# Designing a minibinder against NADP-reducing hydrogenase subunit HndA

Target sequence: MSHIREGAVFLGEIDRIAEVLHKHKQDPRYLLAILLDIQESENYISIEAMRAAAEYLGVSESRVFAVVTFYRTLSQKKKGRKIIRVCMGTACHLRGSTAVLHELEKKLGIKSGGVTEDGEYTLETVNCVGACALAPVVTSGDITFGRMEPSKVAELLARGAFA

Starting binder sequence: SFEEEFEEFFEEMRDRLGDDFEEFKENFKLMVILLKKSKDFEDDLDFYLELLKKRYEPFKDFDLEKIRRLIRRA

Here is the predicted structure of the unmutated complex.
Amino acid sequence: MSHIREGAVFLGEIDRIAEVLHKHKQDPRYLLAILLDIQESENYISIEAMRAAAEYLGVSESRVFAVVTFYRTLSQKKKGRKIIRVCMGTACHLRGSTAVLHELEKKLGIKSGGVTEDGEYTLETVNCVGACALAPVVTSGDITFGRMEPSKVAELLARGAFA
Amino acid sequence: SFEEEFEEFFEEMRDRLGDDFEEFKENFKLMVILLKKSKDFEDDLDFYLELLKKRYEPFKDFDLEKIRRLIRRA
Repeated sequence: MSHIREGAVFLGEIDRIAEVLHKHKQDPRYLLAILLDIQESENYISIEAMRAAAEYLGVSESRVFAVVTFYRTLSQKKKGRKIIRVCMGTACHLRGSTAVLHELEKKLGIKSGGVTEDGEYTLETVNCVGACALAPVVTSGDITFGRMEPSKVAELLARGAFA
Repeated sequence: SFEEEFEEFFEEMRDRLGDDFEEFKENFKLMVILLKKSKDFEDDLDFYLELLKKRYEPFKDFDLEKIRRLIRRA
């Protein structure tokens, strides 16, 4: 127990960001590299991380924020490892996508737009996906779940079917 | 007010950006605040406008001087 390496066992977000920063020289040329490393470590770029990078490199917060908003691979919002998208287009709505959405919110313990507390899932809504014959539609990664109904939600969650 | 001064601009950007508009609007509001705090305002503004032109297709042919003047007034 006491033989674990000091500093490597318990790192909060602030400590992890500092570790990323210190891998690089304090040179503005490393801004993008630093932000990519933070994204890999934290799965998003927090305001605290942006401020820390700006301070470390001696660049303005506006410049750091401009870069973060430019690159689509950099995210200001924390997302879960798996993203569940419920189609709320007209055909899906008429066939009960709202009930499917509500069951997902209930089982995951979040509202649409949220991330589960364990970081596993993000729940989102999307507009028509053009698959009206399959309505109601739910997607996750490359997987499409057609003809969804609330009764299927618990089963799919239990067997880890979402990607 | 801030909202009123930008309302005409945002209506134009809503038409041009479509689905990208709400993301742009939220980021733009914060960017203006950050730019006004910047020690090197003009350089950071130039950097931002160049990135906007690369990030959003409608900005490639847009008169970015309109945006520059709006931010300076903010």

Every structure here was computed, and every statement about binding is a prediction drawn from a modeled interface rather than a measurement.

## Design 1: L51V/R55V

L51V/R55V left the binder about as likely to bind, by the model, as the starting design. Both positions lie in the binder's third helix. L51 had rested against target A66 and F70, whereas the shorter valine reached only F70. R55 had hydrogen-bonded to the backbone of target F70 and lain against F70 and R72, close to the like charge of the latter. V55 gave up the bond and the charge, touching target F70 and Y71 instead.

Binder F24, Y48 and L52 also came into contact with target F70, while binder K54 lost it. The gains and losses may have canceled. The starting sequence remained the working design.

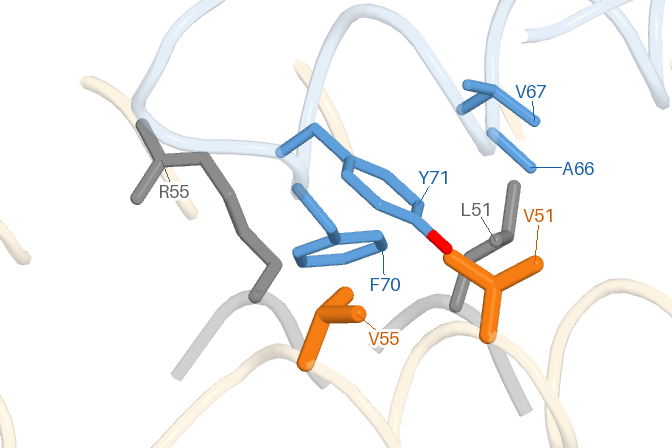
R55V and L51V near target A66, V67, F70 and Y71, with the old binder laid onto the new pose, old side chains in gray, new ones in orange and target residues in blue. Dashes in these pictures mark polar contacts in a single prediction; only those that persist from model to model count as bonds in the text.

## Design 2: L35A

With L35A, the model rated binding far less likely. L35, in the binder's second helix, had leaned on target S62. The variant could not be placed reliably on the target, so its contacts are unknown. Alanine keeps only a methyl group, and it probably left a gap where leucine had covered the small serine. The mutation was dropped.

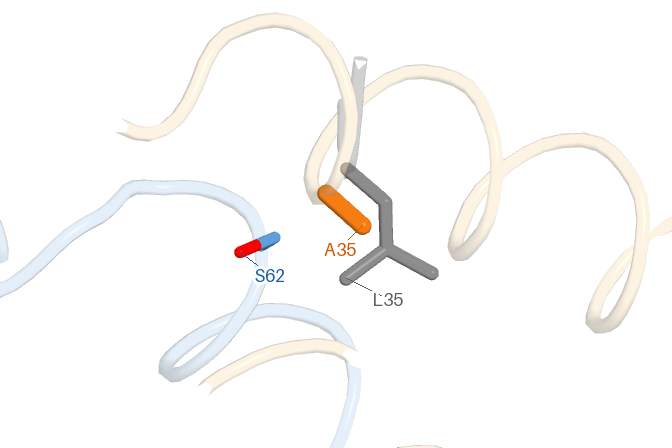
L35A beside target S62, with the variant laid onto the earlier design's pose.

## Design 3: L35A/D43M

L35A/D43M was also much less likely to bind than the working design, by the model. Binder D43, in the third helix, had only grazed target R63, and no dependable pose emerged with methionine there. Since L35A alone had caused a large drop, this design showed only that D43M did not make up for it. Neither mutation was kept.

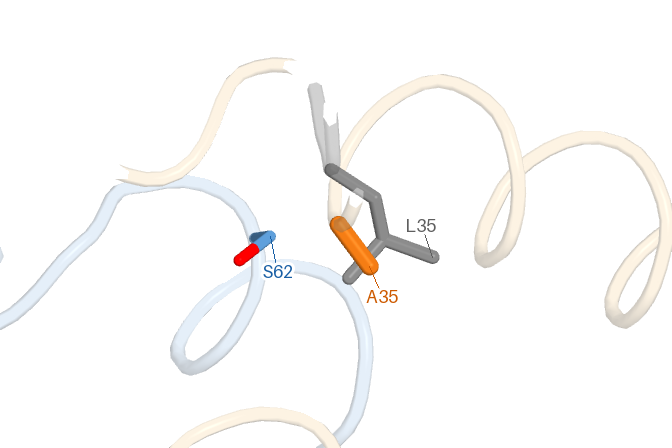
L35A beside target S62.

## Design 4: L34R/F47Y

The predicted chance of binding fell steeply with L34R/F47Y. In the second helix, L34 had fitted against target E61, S62 and F65. In the third, F47 had covered target R63, A66 and V67.

Arginine might seem a good partner for target E61, but it also brings a charge next to the ring of F65. Tyrosine adds a hydroxyl that may have lacked a partner near A66 and V67. The model found no convincing arrangement for the complex, and either mutation could have been responsible. Both were discarded.

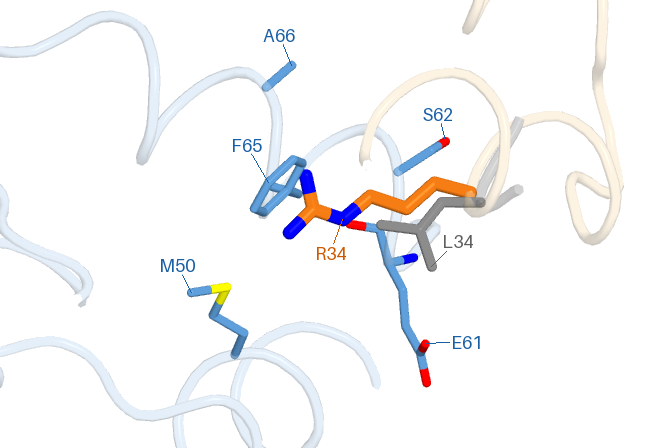
L34R among target M50, E61, S62, F65 and A66, with the variant laid onto the earlier design's pose.

## Design 5: E26I/K54R

E26I/K54R made binding far less likely in the model. Binder E26, in the second helix, had only brushed target K77, and binder K54, in the third, had lain against target F70. Isoleucine removed a negative charge near that target lysine, while arginine kept the positive charge at 54 in a broader group. The variant's placement was uncertain, and the modest original contacts did not explain so large a loss. The working design stayed unchanged.

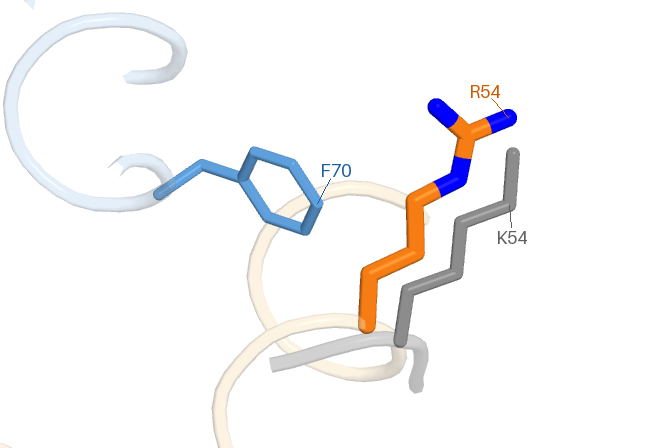
K54R beside target F70, with the variant laid onto the earlier design's pose.

## Design 6: N27H

By the model, N27H alone left the binder much less likely to bind. N27, in the second helix, had nestled against target F65 and T69 and hydrogen-bonded to target Q76. Histidine can form hydrogen bonds too, but its ring is bulkier and holds its donor and acceptor in different places. No reliable complex was obtained, which suggested that this spot depends on the size and geometry of the small amide. N27 was retained.

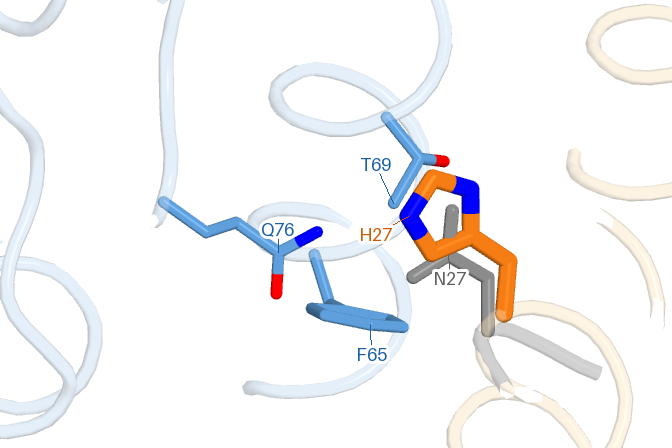
N27H near target F65, T69 and Q76, with the variant laid onto the earlier design's pose.

## Design 7: M31K

M31K sharply lowered the modeled likelihood of binding. M31, in the second helix, had spanned target S62, F65 and A66. Lysine is similarly long and flexible, but it ends in a charge that none of those residues can balance. The cost of burying that charge is a plausible explanation, although the model gave no trustworthy pose to check it against. The mutation was not adopted.

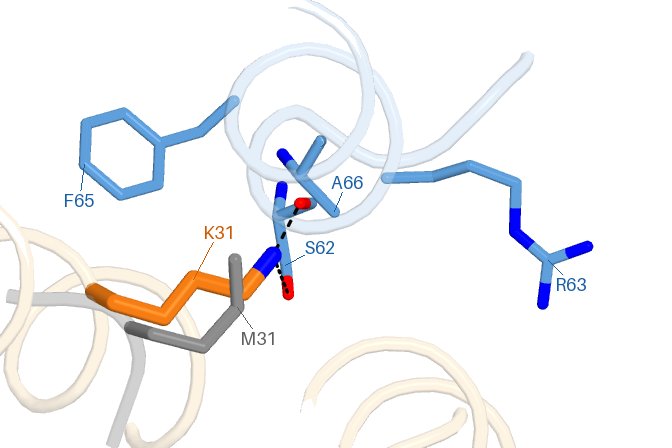
M31K near target S62, R63, F65 and A66.

## Design 8: F47W

The F47W binder was less likely to bind, by the model. The phenyl ring of F47 had sat against target R63, A66 and V67. Tryptophan preserved the aromatic character but added a second ring, and the variant did not settle into a clear position on the target. The space may simply have been too tight for it. The working design kept F47.

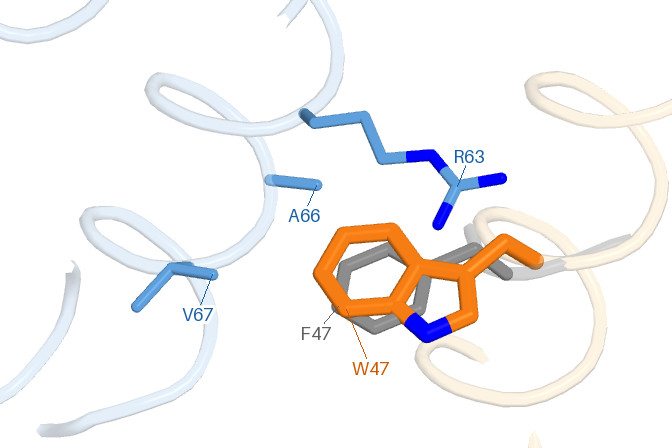
F47W near target R63, A66 and V67.

## Design 9: L35F/R55E

For L35F/R55E, the model judged binding far less likely. Phenylalanine put a rigid ring where binder L35 had met target S62. Glutamate at 55 could in principle attract target R72, but its side chain cannot donate the hydrogen bond that R55 had made to the backbone of target F70.

That bond was also absent in design 1 without a net cost, so its loss alone is a weak explanation. Crowding at 35 is another possibility, but with two mutations and an unresolved pose, the cause remained open. Both were set aside.

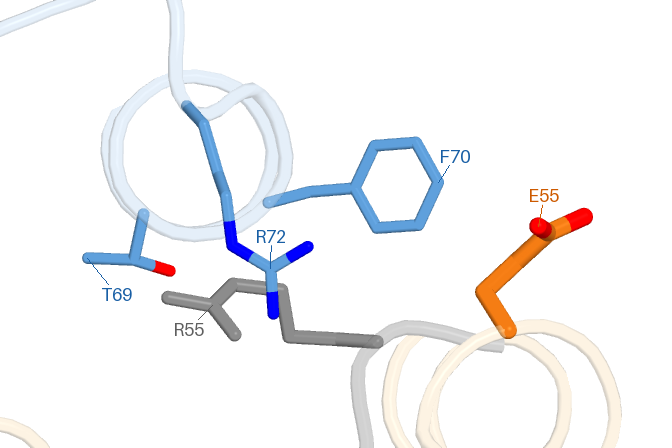
R55E near target T69, F70 and R72, with the variant laid onto the earlier design's pose.

## Design 10: S1G/R55K

S1G/R55K made the binder more likely to bind, by the model. Position 1, at the binder's N-terminus, had no lasting contact with the target as either serine or glycine. K55 stayed against target F70, but its hydrogen bond went to the backbone of target T69 rather than F70, and it no longer sat close to target R72.

Keeping a backbone bond while easing the repulsion could explain the gain, and would fit the lack of gain with valine, which made no such bond. R55K was not tested alone, however. Both mutations entered the working design.

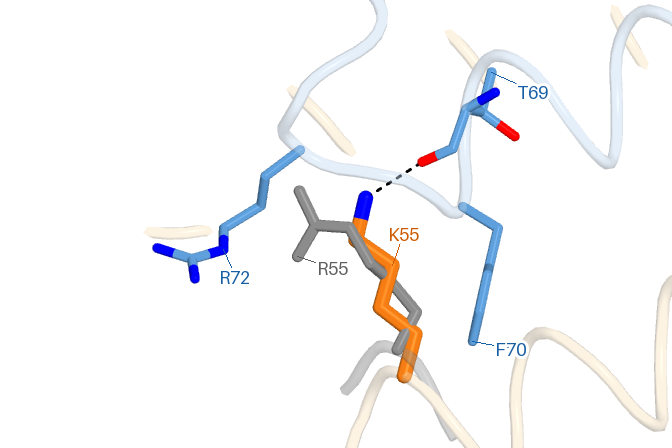
R55K near target T69, F70 and R72.

## Design 11: L30M

The predicted likelihood of binding rose again with L30M. This residue in the binder's second helix touched target F65 both before and after the mutation, so no new partner accounted for the gain. Methionine is longer than leucine and unbranched, and it may have adapted more easily to the aromatic ring. M30 was carried forward.

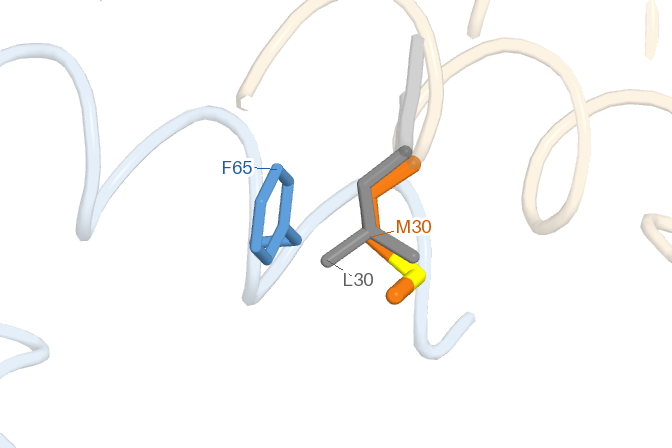
L30M beside target F65.

## Design 12: M31F/K54L

By the model, M31F/K54L was more likely to bind than the working design. F31 met the same target residues as methionine had, S62, F65 and A66, but offered them a broad, rigid ring. L54 kept the contact with target F70 and replaced a charged side chain with a nonpolar one. Binder Y48 also gained a contact with target A66.

Both mutations put suitable hydrophobic surface against a target phenylalanine, though their separate contributions could not be told apart. The pair joined the working design.

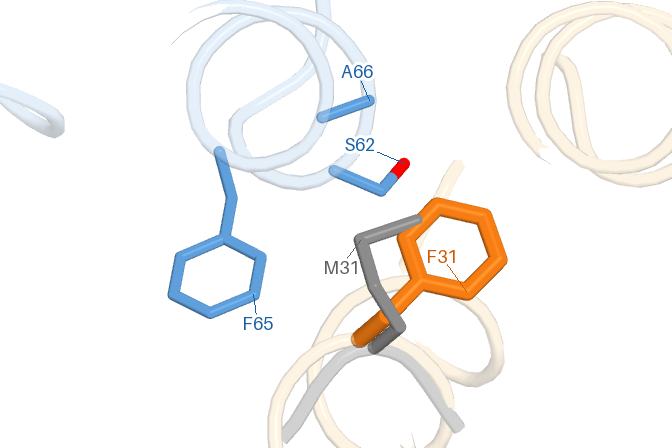
M31F near target S62, F65 and A66.

## Design 13: F31N

F31N reduced the likelihood of binding in the model. The smaller, polar asparagine still touched target F65 but no longer reached S62 or A66. The losses also spread along the interface: binder N27 came away from target F65, and target S62 lost both its contact with binder L35 and its hydrogen bond to binder D44. A large side chain at 31 therefore seemed to help seat its neighbors as well. F31 stayed.

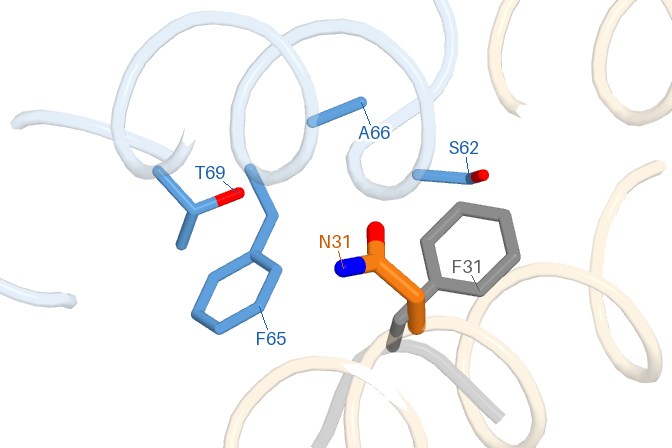
F31N near target S62, F65, A66 and T69.

## Design 14: N27S/D44S

Binding became far less likely, by the model, with N27S/D44S. Binder N27 had supplied the hydrogen bond to target Q76 and contacts with F65 and T69. Binder D44, in the third helix, had hydrogen-bonded to target S60 and S62 and formed a salt bridge with R63.

Serine is shorter than either residue and has no charge to pair with arginine. The model could not confidently position the variant, perhaps because both polar anchors were weakened at once, though neither mutation was isolated. The working design kept N27 and D44.

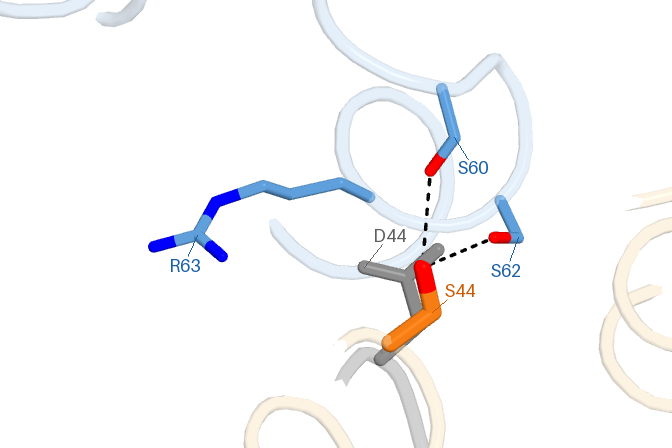
D44S near target S60, S62 and R63.

## Design 15: M30R

M30R made no appreciable difference to how likely the model considered binding. Arginine lay against target F65, as methionine had. Its long hydrocarbon stem may have provided similar contact while the charged tip stayed exposed to water. Together with L30M, this suggested that reach and flexibility mattered more here than a wholly nonpolar side chain. With nothing gained, M30 remained.

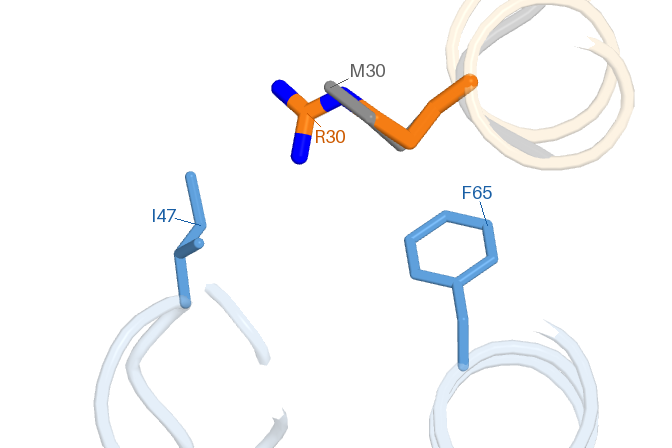
M30R near target I47 and F65.

## Design 16: F31V/K39P

The model found F31V/K39P less likely to bind than the working design. V31 held on to target F65 but lost S62 and A66, and binder Y48 lost its contact with A66 too. Position 39, in a binder loop, made no persistent target contact as lysine or proline.

Valine lost the same direct contacts as asparagine had, which suggested that a nonpolar residue at 31 must also be large. Proline could have contributed by altering the loop, however. Neither mutation was kept.

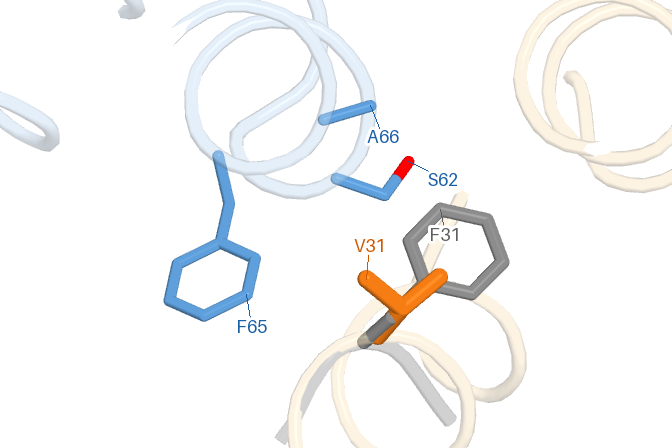
F31V near target S62, F65 and A66.

## The final design

Design 12 was the best overall, combining S1G/L30M/M31F/K54L/R55K. By the model, it was far more likely to bind than the starting design, and its interface was predicted with confidence.

Final binder sequence: GFEEEFEEFFEEMRDRLGDDFEEFKENFKMFVILLKKSKDFEDDLDFYLELLKLKYEPFKDFDLEKIRRLIRRA

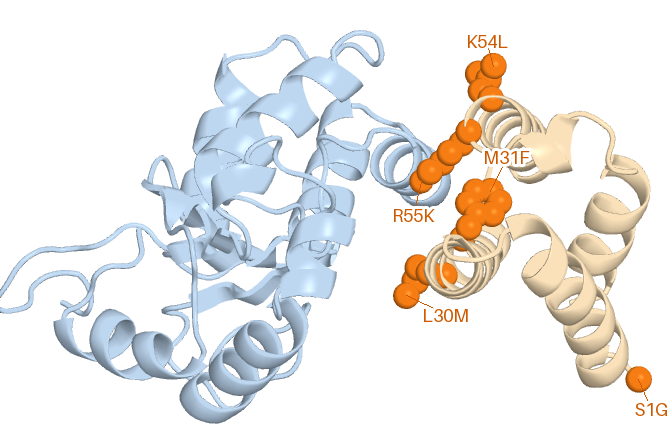
The whole final complex, with the target in pale blue, the binder in pale orange and the side chains that differ from the start as orange spheres.

## What this target wants from a binder

The predictions favor two binder helices that cover the target's helical surface from E61 to F70 with well-fitted, mostly nonpolar side chains. In the second helix, position 31 does best with a large hydrophobic residue such as phenylalanine across target S62, F65 and A66. Leucines at 34 and 35 flank it, and a long, flexible residue at 30, methionine or arginine, lies against target F65. In the third helix, F47, Y48, L51 and L54 continue the cover from target R63 to F70.

The favored polar contacts are binder N27 with target Q76, binder D44 with target S60, S62 and R63, and binder K55 with the backbone of target T69, away from the like charge of R72.

The predictions argue against a charged or small residue at binder position 31, alanine at 35, histidine at 27 and tryptophan at 47. They also disfavor L34R/F47Y, E26I/K54R, L35F/R55E and N27S/D44S, although those results apply to each pair and do not single out either mutation.